Antibody Fv variants against a fibronectin type-III domain

The target was a fibronectin type-III domain of human neural cell adhesion molecule L1-like protein.

Target sequence: PDTAPVIHGVDVINSTLVKVTWSTVPKDRVHGRLKGYQINWWKTKSLLDGRTHPKEVNILRFSGQRNSGMVPSLDAFSEFHLTVLAYNSKGAGPESEPYIFQTPEG

Starting Fv, with the heavy chain (HC) and light chain (LC) each numbered sequentially: VH: QVQLVQSGAEVKKPGASVKVSCKASGYTFTDYEMHWVRQAPGQGLEWMGRIAPNNGDTKYAPRLQDRVTMTRDTSTSTVYMELSSLRSEDTAVYYCARMDYRILDYWGQGTTVTVSS VL: DVVMTQSPLSLPVTLGQPASISCKSSQSYEYGDFHVPVNWFQQRPGQSPRRLIYEDSIRASGVPDRFSGSGSGTDFTLKISRVEAEDVGVYYCMQNYIGLYTFGQGTRLEIK

Backbone model:
Amino acid sequence: PDTAPVIHGVDVINSTLVKVTWSTVPKDRVHGRLKGYQINWWKTKSLLDGRTHPKEVNILRFSGQRNSGMVPSLDAFSEFHLTVLAYNSKGAGPESEPYIFQTPEG
Amino acid sequence: QVQLVQSGAEVKKPGASVKVSCKASGYTFTDYEMHWVRQAPGQGLEWMGRIAPNNGDTKYAPRLQDRVTMTRDTSTSTVYMELSSLRSEDTAVYYCARMDYRILDYWGQGTTVTVSS
Amino acid sequence: DVVMTQSPLSLPVTLGQPASISCKSSQSYEYGDFHVPVNWFQQRPGQSPRRLIYEDSIRASGVPDRFSGSGSGTDFTLKISRVEAEDVGVYYCMQNYIGLYTFGQGTRLEIK
Repeated sequence: PDTAPVIHGVDVINSTLVKVTWSTVPKDRVHGRLKGYQINWWKTKSLLDGRTHPKEVNILRFSGQRNSGMVPSLDAFSEFHLTVLAYNSKGAGPESEPYIFQTPEG
Repeated sequence: QVQLVQSGAEVKKPGASVKVSCKASGYTFTDYEMHWVRQAPGQGLEWMGRIAPNNGDTKYAPRLQDRVTMTRDTSTSTVYMELSSLRSEDTAVYYCARMDYRILDYWGQGTTVTVSS
Repeated sequence: DVVMTQSPLSLPVTLGQPASISCKSSQSYEYGDFHVPVNWFQQRPGQSPRRLIYEDSIRASGVPDRFSGSGSGTDFTLKISRVEAEDVGVYYCMQNYIGLYTFGQGTRLEIK
């Protein structure tokens, strides 16, 4: 794909679970058969103590034509960055702009 | 020219501890996690844990968490892995490896630790 | 605890023929129908492991295009379209789930 999805929002379901919604990539921009969408996310800091650490990316792949996905097992009371990309048989397209969100206390 | 250079081979008795070092060069040490992976003779790779060098935060494999300690010295760009209460099953080559956000991209040369009575 | 199961454990192959290595994750998820992609490493005799494929299918820098990977659900595959002598070694899959890293037991590729 030559175009990134646009993240519409992150709906915080609870302190460890969010729902991400995005725009799909138009078929003429996929350049092959769409396989699905990938979420990359990483914690940037704990809000409890402000500690930060090197970027450790967690990757979830959602098969098929989708515009949303659940991201489970997050740390509570923390700040995260998240991107979405589309992928086809040739590989990953460009990542969206990062979306920054926080989880509440548990 | 990322390089990870590990300390030399060790021979230990059961019940002892071993501390292996891994000196990093060619990149900003505090920007990347350092992982430890071991390989017993004729066996596969086993992830042991990792350390975030900027703040010293660690995460260990559950099987090893009561015996492994990882530390770092940012002034020398060096990480350390210490394994205590050694058993013969701990005989292995121990590797450090850098995580570039997606994959363990550079690996040290390995340090052979032999535990024998 | 996640277990990564590789098959076969030993893979003798004739030069120039294809090879296929399977990796299966024990990880399951309550939510949605996503999978966590795997990375593949190659360890040549007497050497440290080296990166080969990441995120199921992306070749690391310097990896020939005869290597390819794929994944769906809990099933992952590494393929070599035409095995060459330099491909002898042990191949490992690895999955990272929430900062816990698990290797498969390895597949030894040999030329018969």

All structures and effects described here were predicted by a model, and none was checked by experiment.

The first variant, HC Ala52→Ile + LC Tyr31→Asn, ranked level with the starting design, which remained the template. In CDR-H2, isoleucine rested on target Pro54 as alanine had. In CDR-L1, asparagine kept tyrosine's contact with target Leu17 but no longer reached Pro72. Hydrogen bonds from CDR-H2 to target Arg51 and Thr52 were lost, while the LC Ile98 backbone bonded to target Asn58.

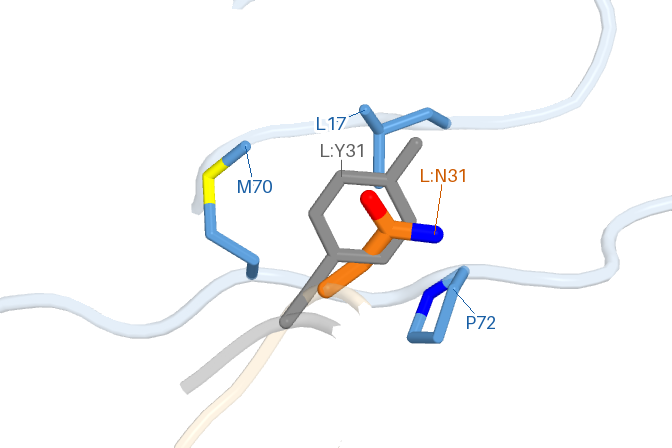
LC Tyr31→Asn, with the old side chain in gray, the new one in orange, and target Leu17, Met70 and Pro72 in blue. Each close-up shows one of several predicted models, with close polar atoms joined by dashes; only those that persist from model to model count as bonds in the text.

With HC Tyr101→Glu + LC Asp33→Met, predicted affinity rose, and both edits entered the template. The CDR-H3 tyrosine had simply lain against target Lys55; glutamate added a salt bridge to it and a main-chain hydrogen bond with Val57. In CDR-L1, methionine exchanged aspartate's salt bridge to target Arg66 for contact with the hydrophobic Leu60, Phe62 and Pro72. Each edit suited its surroundings, but this variant could not separate their contributions.

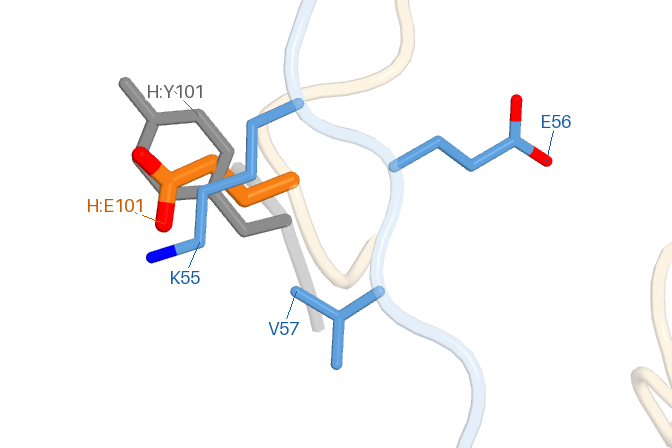
HC Tyr101→Glu beside target Lys55, Glu56 and Val57.

LC Asn96→Val ranked lower and was dropped. The CDR-L3 asparagine had hydrogen-bonded to target Asn58 and the Val57 backbone, which valine's nonpolar side chain cannot do. Nearby, LC Ile98 left target Trp41 and Pro72, and LC Gly99 lost its bond to target Asn58, suggesting that the amide also helped seat the loop.

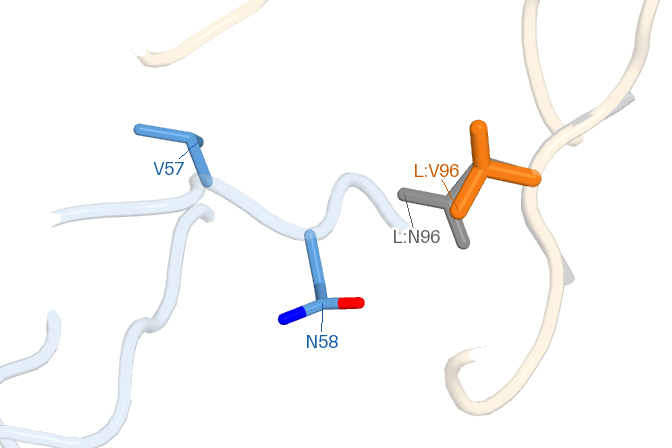
LC Asn96→Val with target Val57 and Asn58.

The predicted effect of LC Tyr31→Trp + LC Edit-free text aside, LC Glu55→Tyr was strongly negative, so the template stood. Tryptophan covered target Leu17, Met70 and Pro72 just as tyrosine had, and LC position 55, in CDR-L2, still met target Ile59. The contacts did not explain the drop or show which edit caused it.

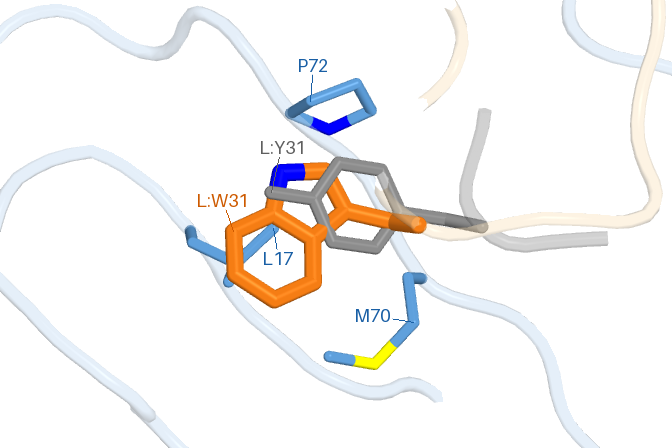
LC Tyr31→Trp near target Leu17, Met70 and Pro72.

Predicted affinity fell with HC Asn54→Gln, which was not kept. The CDR-H2 asparagine had bonded to the backbone of target Thr52 and leaned on Pro54. Glutamine still bonded to Thr52 but gave up the backbone bond and the proline contact. HC Ala52 also left that proline, and HC Asn55 lost its bond to target Arg51, so the extra methylene probably disturbed a close fit.

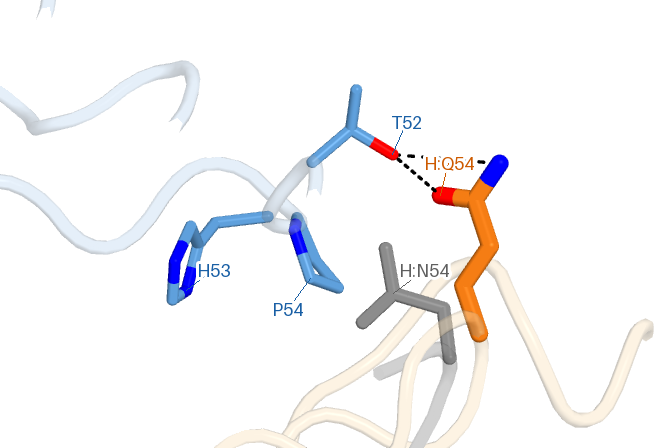
HC Asn54→Gln alongside target Thr52, His53 and Pro54.

HC His35→Tyr + LC Met33→Phe left the ranking essentially unchanged, and neither edit was retained. In CDR-H1, tyrosine hydrogen-bonded to target Glu56, which histidine had only grazed, but HC Glu33 and LC Tyr101 lost their packing against that residue, perhaps cancelling the gain. Phenylalanine took over methionine's contacts with target Leu60, Phe62 and Pro72.

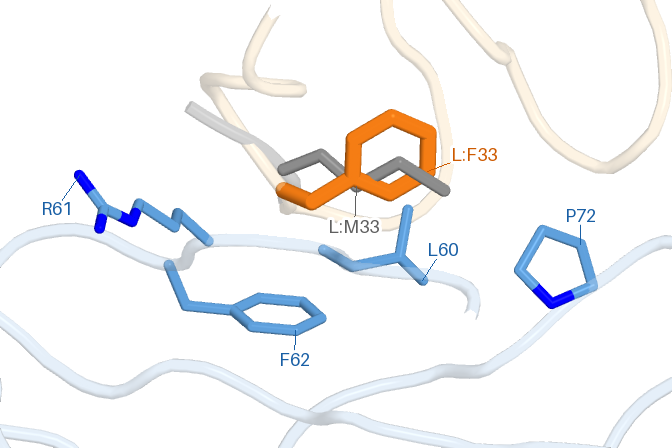
LC Met33→Phe with target Leu60, Arg61, Phe62 and Pro72.

The variant HC Arg102→Asn + LC Tyr31→Ile ranked far lower and was discarded. The CDR-H3 arginine had lain along target Val57 and formed a salt bridge with Glu95; the short, neutral asparagine touched Ile59 instead. Isoleucine held none of tyrosine's contacts with target Leu17, Met70 and Pro72. Either loss could have mattered.

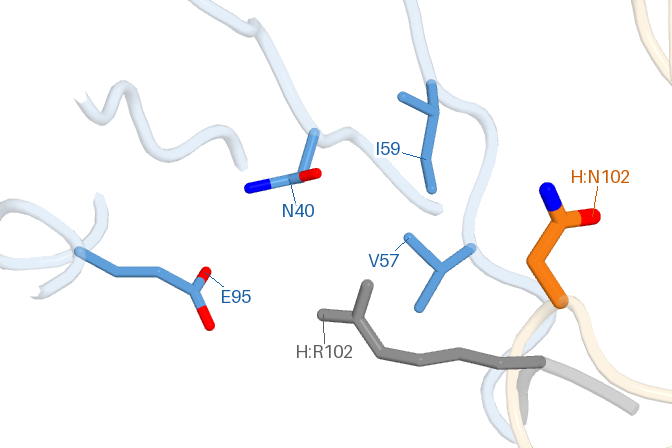
HC Arg102→Asn among target Asn40, Val57, Ile59 and Glu95.

HC Arg102→Gly, on its own, made predicted affinity fall steeply, so arginine stayed. Glycine lost the bridge to target Glu95 and scarcely reached Val57. Hydrogen bonds from HC Glu101 to target Val57 and from LC Asn96 to target Asn58 also disappeared. Arginine seemed to supply both charge pairing and support for its neighbors, and its removal may have accounted for the previous variant too.

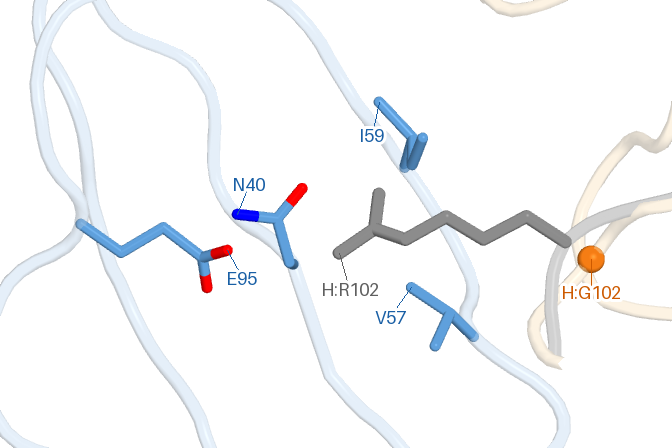
HC Arg102→Gly with target Asn40, Val57, Ile59 and Glu95.

HC Met99→Leu ranked higher and became the template. Both side chains sat against target Glu56 from CDR-H3. Elsewhere, LC Ile98 gained contact with target Leu60, and LC Asn96 lost its bond to target Asn58. The less flexible leucine may have fitted better, though the contacts gave no clear reason.

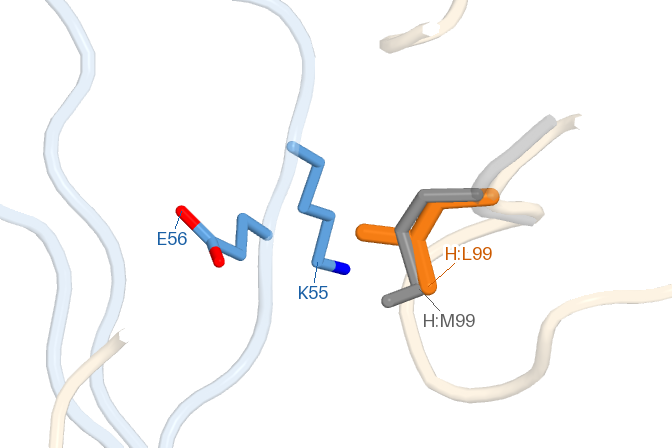
HC Met99→Leu next to target Lys55 and Glu56.

For LC Tyr31→Ala + LC Ile98→Val, the predicted effect was about neutral, and the template was kept. Alanine made no lasting target contact. In CDR-L3, valine stayed on target Ser73 and gained a backbone bond to Asn58, but let go of Trp41, Leu60 and Pro72. LC Phe34 picked up target Leu60 and Pro72, possibly compensating for the smaller side chains.

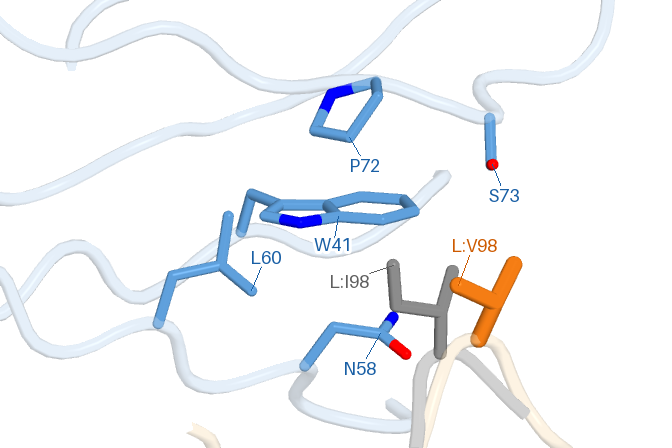
LC Ile98→Val with target Trp41, Asn58, Leu60, Pro72 and Ser73.

Predicted affinity fell sharply with HC Leu99→Asn + HC Glu101→Asp, and both were dropped. Asparagine lost leucine's contact with target Glu56. Aspartate still touched target Lys55 and kept the main-chain bond with Val57, but formed no salt bridge, probably because it was too short. The cost could not be divided between the edits.

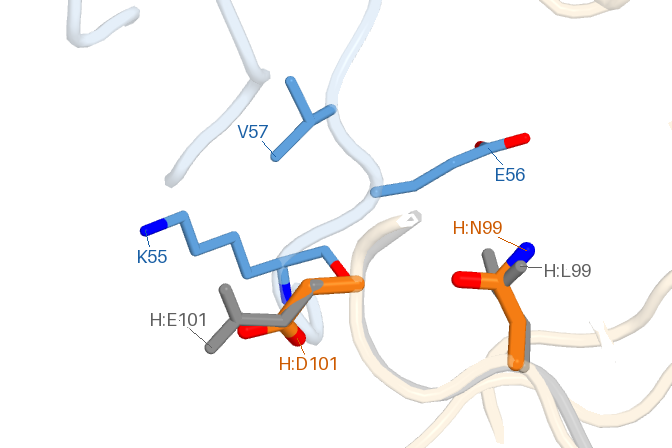
HC Leu99→Asn + HC Glu101→Asp beside target Lys55, Glu56 and Val57.

HC Glu101→Tyr, a return to the starting residue, ranked far below the template and was rejected. Tyrosine kept the main-chain bond with target Val57 and lay against it, but left Lys55. HC Arg102 also lost its bridge to target Glu95. This single edit showed that glutamate mattered, probably both for pairing with the lysine and for positioning the adjacent arginine.

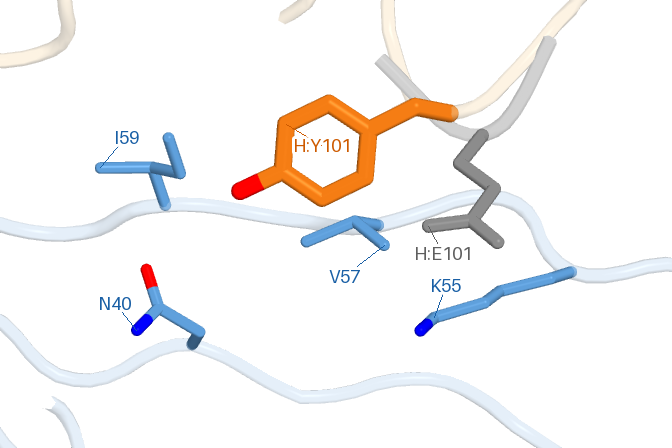
HC Glu101→Tyr with target Asn40, Lys55, Val57 and Ile59.

HC Asn55→Asp + HC Leu99→Lys had a large negative predicted effect and was not carried forward. Aspartate stayed against target Arg51 but lost asparagine's hydrogen bonds to Arg51, Thr52 and His53, perhaps partly because its side chain lacks a donor. Lysine hardly met target Glu56 despite the opposite charge, so leucine's packing went with no salt bridge in return. Neither edit was tested alone.

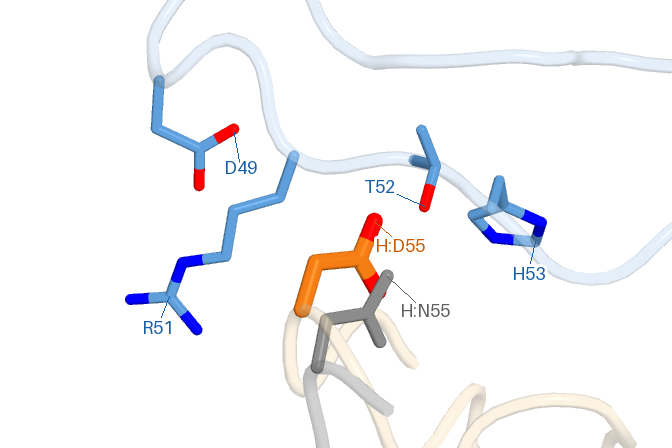
HC Asn55→Asp near target Asp49, Arg51, Thr52 and His53.

With LC His35→Glu, predicted affinity held about steady, and the template did not change. This CDR-L1 position kept its main-chain bond with target Arg61 but no longer packed against it, while LC Asp56 gained a salt bridge to that arginine. The backbone bond, available to either residue, may explain the tolerance.

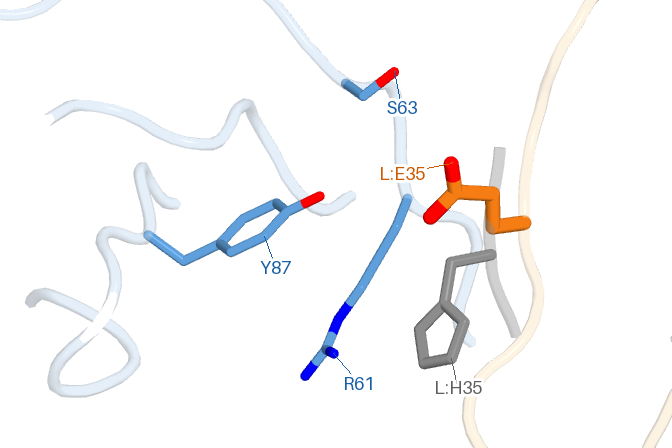
LC His35→Glu with target Arg61, Ser63 and Tyr87.

The predicted effect of HC Glu33→Tyr + LC His35→Glu was positive, and both edits were adopted. In CDR-H1, glutamate had touched target Pro54 and Glu56, placing like charges close together. Tyrosine removed that repulsion, kept the packing and extended it to target Lys55. LC Glu35 again held the main-chain bond with target Arg61. Since the LC edit had been neutral alone, the gain probably came from the tyrosine, even though HC Arg50 lost its bridge to target Glu56.

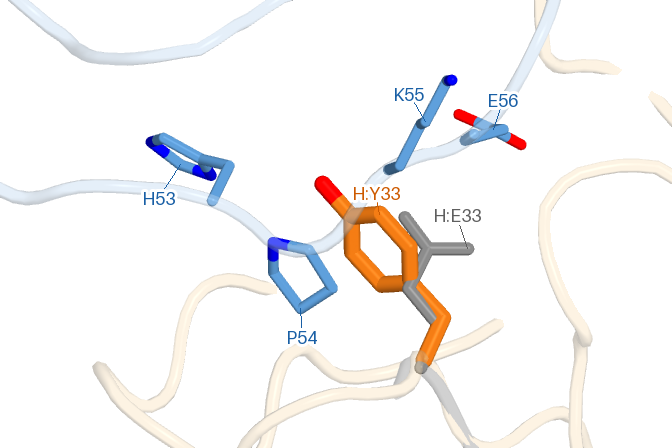
HC Glu33→Tyr beside target His53, Pro54, Lys55 and Glu56.

This last variant was the best overall and ranked far higher than the start, with a confidently predicted interface. It carried HC Glu33→Tyr + HC Met99→Leu + HC Tyr101→Glu + LC Asp33→Met + LC His35→Glu.

Final sequence: VH: QVQLVQSGAEVKKPGASVKVSCKASGYTFTDYYMHWVRQAPGQGLEWMGRIAPNNGDTKYAPRLQDRVTMTRDTSTSTVYMELSSLRSEDTAVYYCARLDERILDYWGQGTTVTVSS VL: DVVMTQSPLSLPVTLGQPASISCKSSQSYEYGMFEVPVNWFQQRPGQSPRRLIYEDSIRASGVPDRFSGSGSGTDFTLKISRVEAEDVGVYYCMQNYIGLYTFGQGTRLEIK

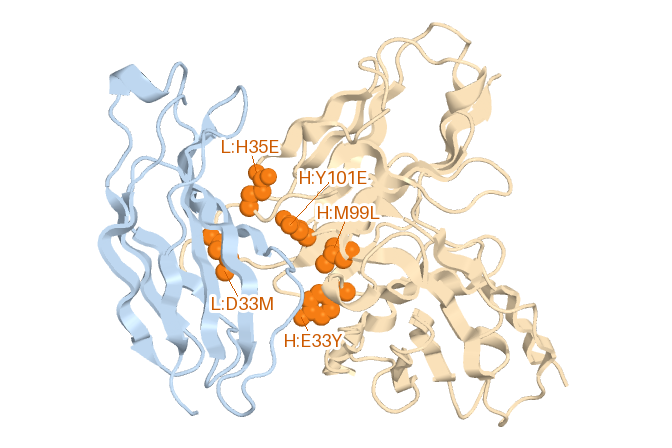
The whole final complex, with the target in pale blue, the binder in pale orange and side chains that differ from the start as orange spheres.

The predictions favored a CDR-H3 with long, charged side chains matched to the target: HC Glu101 for target Lys55 and HC Arg102 for target Glu95. Every variant that replaced either ranked far lower. Around target Pro54 to Glu56, they favored uncharged packing from HC Tyr33 and HC Leu99, and along target Arg51 to Pro54, the short amides of HC Asn54 and HC Asn55. LC Asn96 supplied a similar amide for the backbone of target Val57.

The LC contacts around target Leu60, Phe62 and Pro72 were more forgiving. Variants with smaller residues at LC 31 and 98, phenylalanine at LC 33 or glutamate at LC 35 held their rank, and LC Met33 had no steady contact in the final complex. The predictions argued against shortening or neutralizing the CDR-H3 charges, lengthening HC Asn54 or making LC Asn96 nonpolar. On the weaker evidence of paired edits, they also disfavored an acid at HC 33 or 55, asparagine or lysine at HC 99, and LC Trp31 together with LC Tyr55.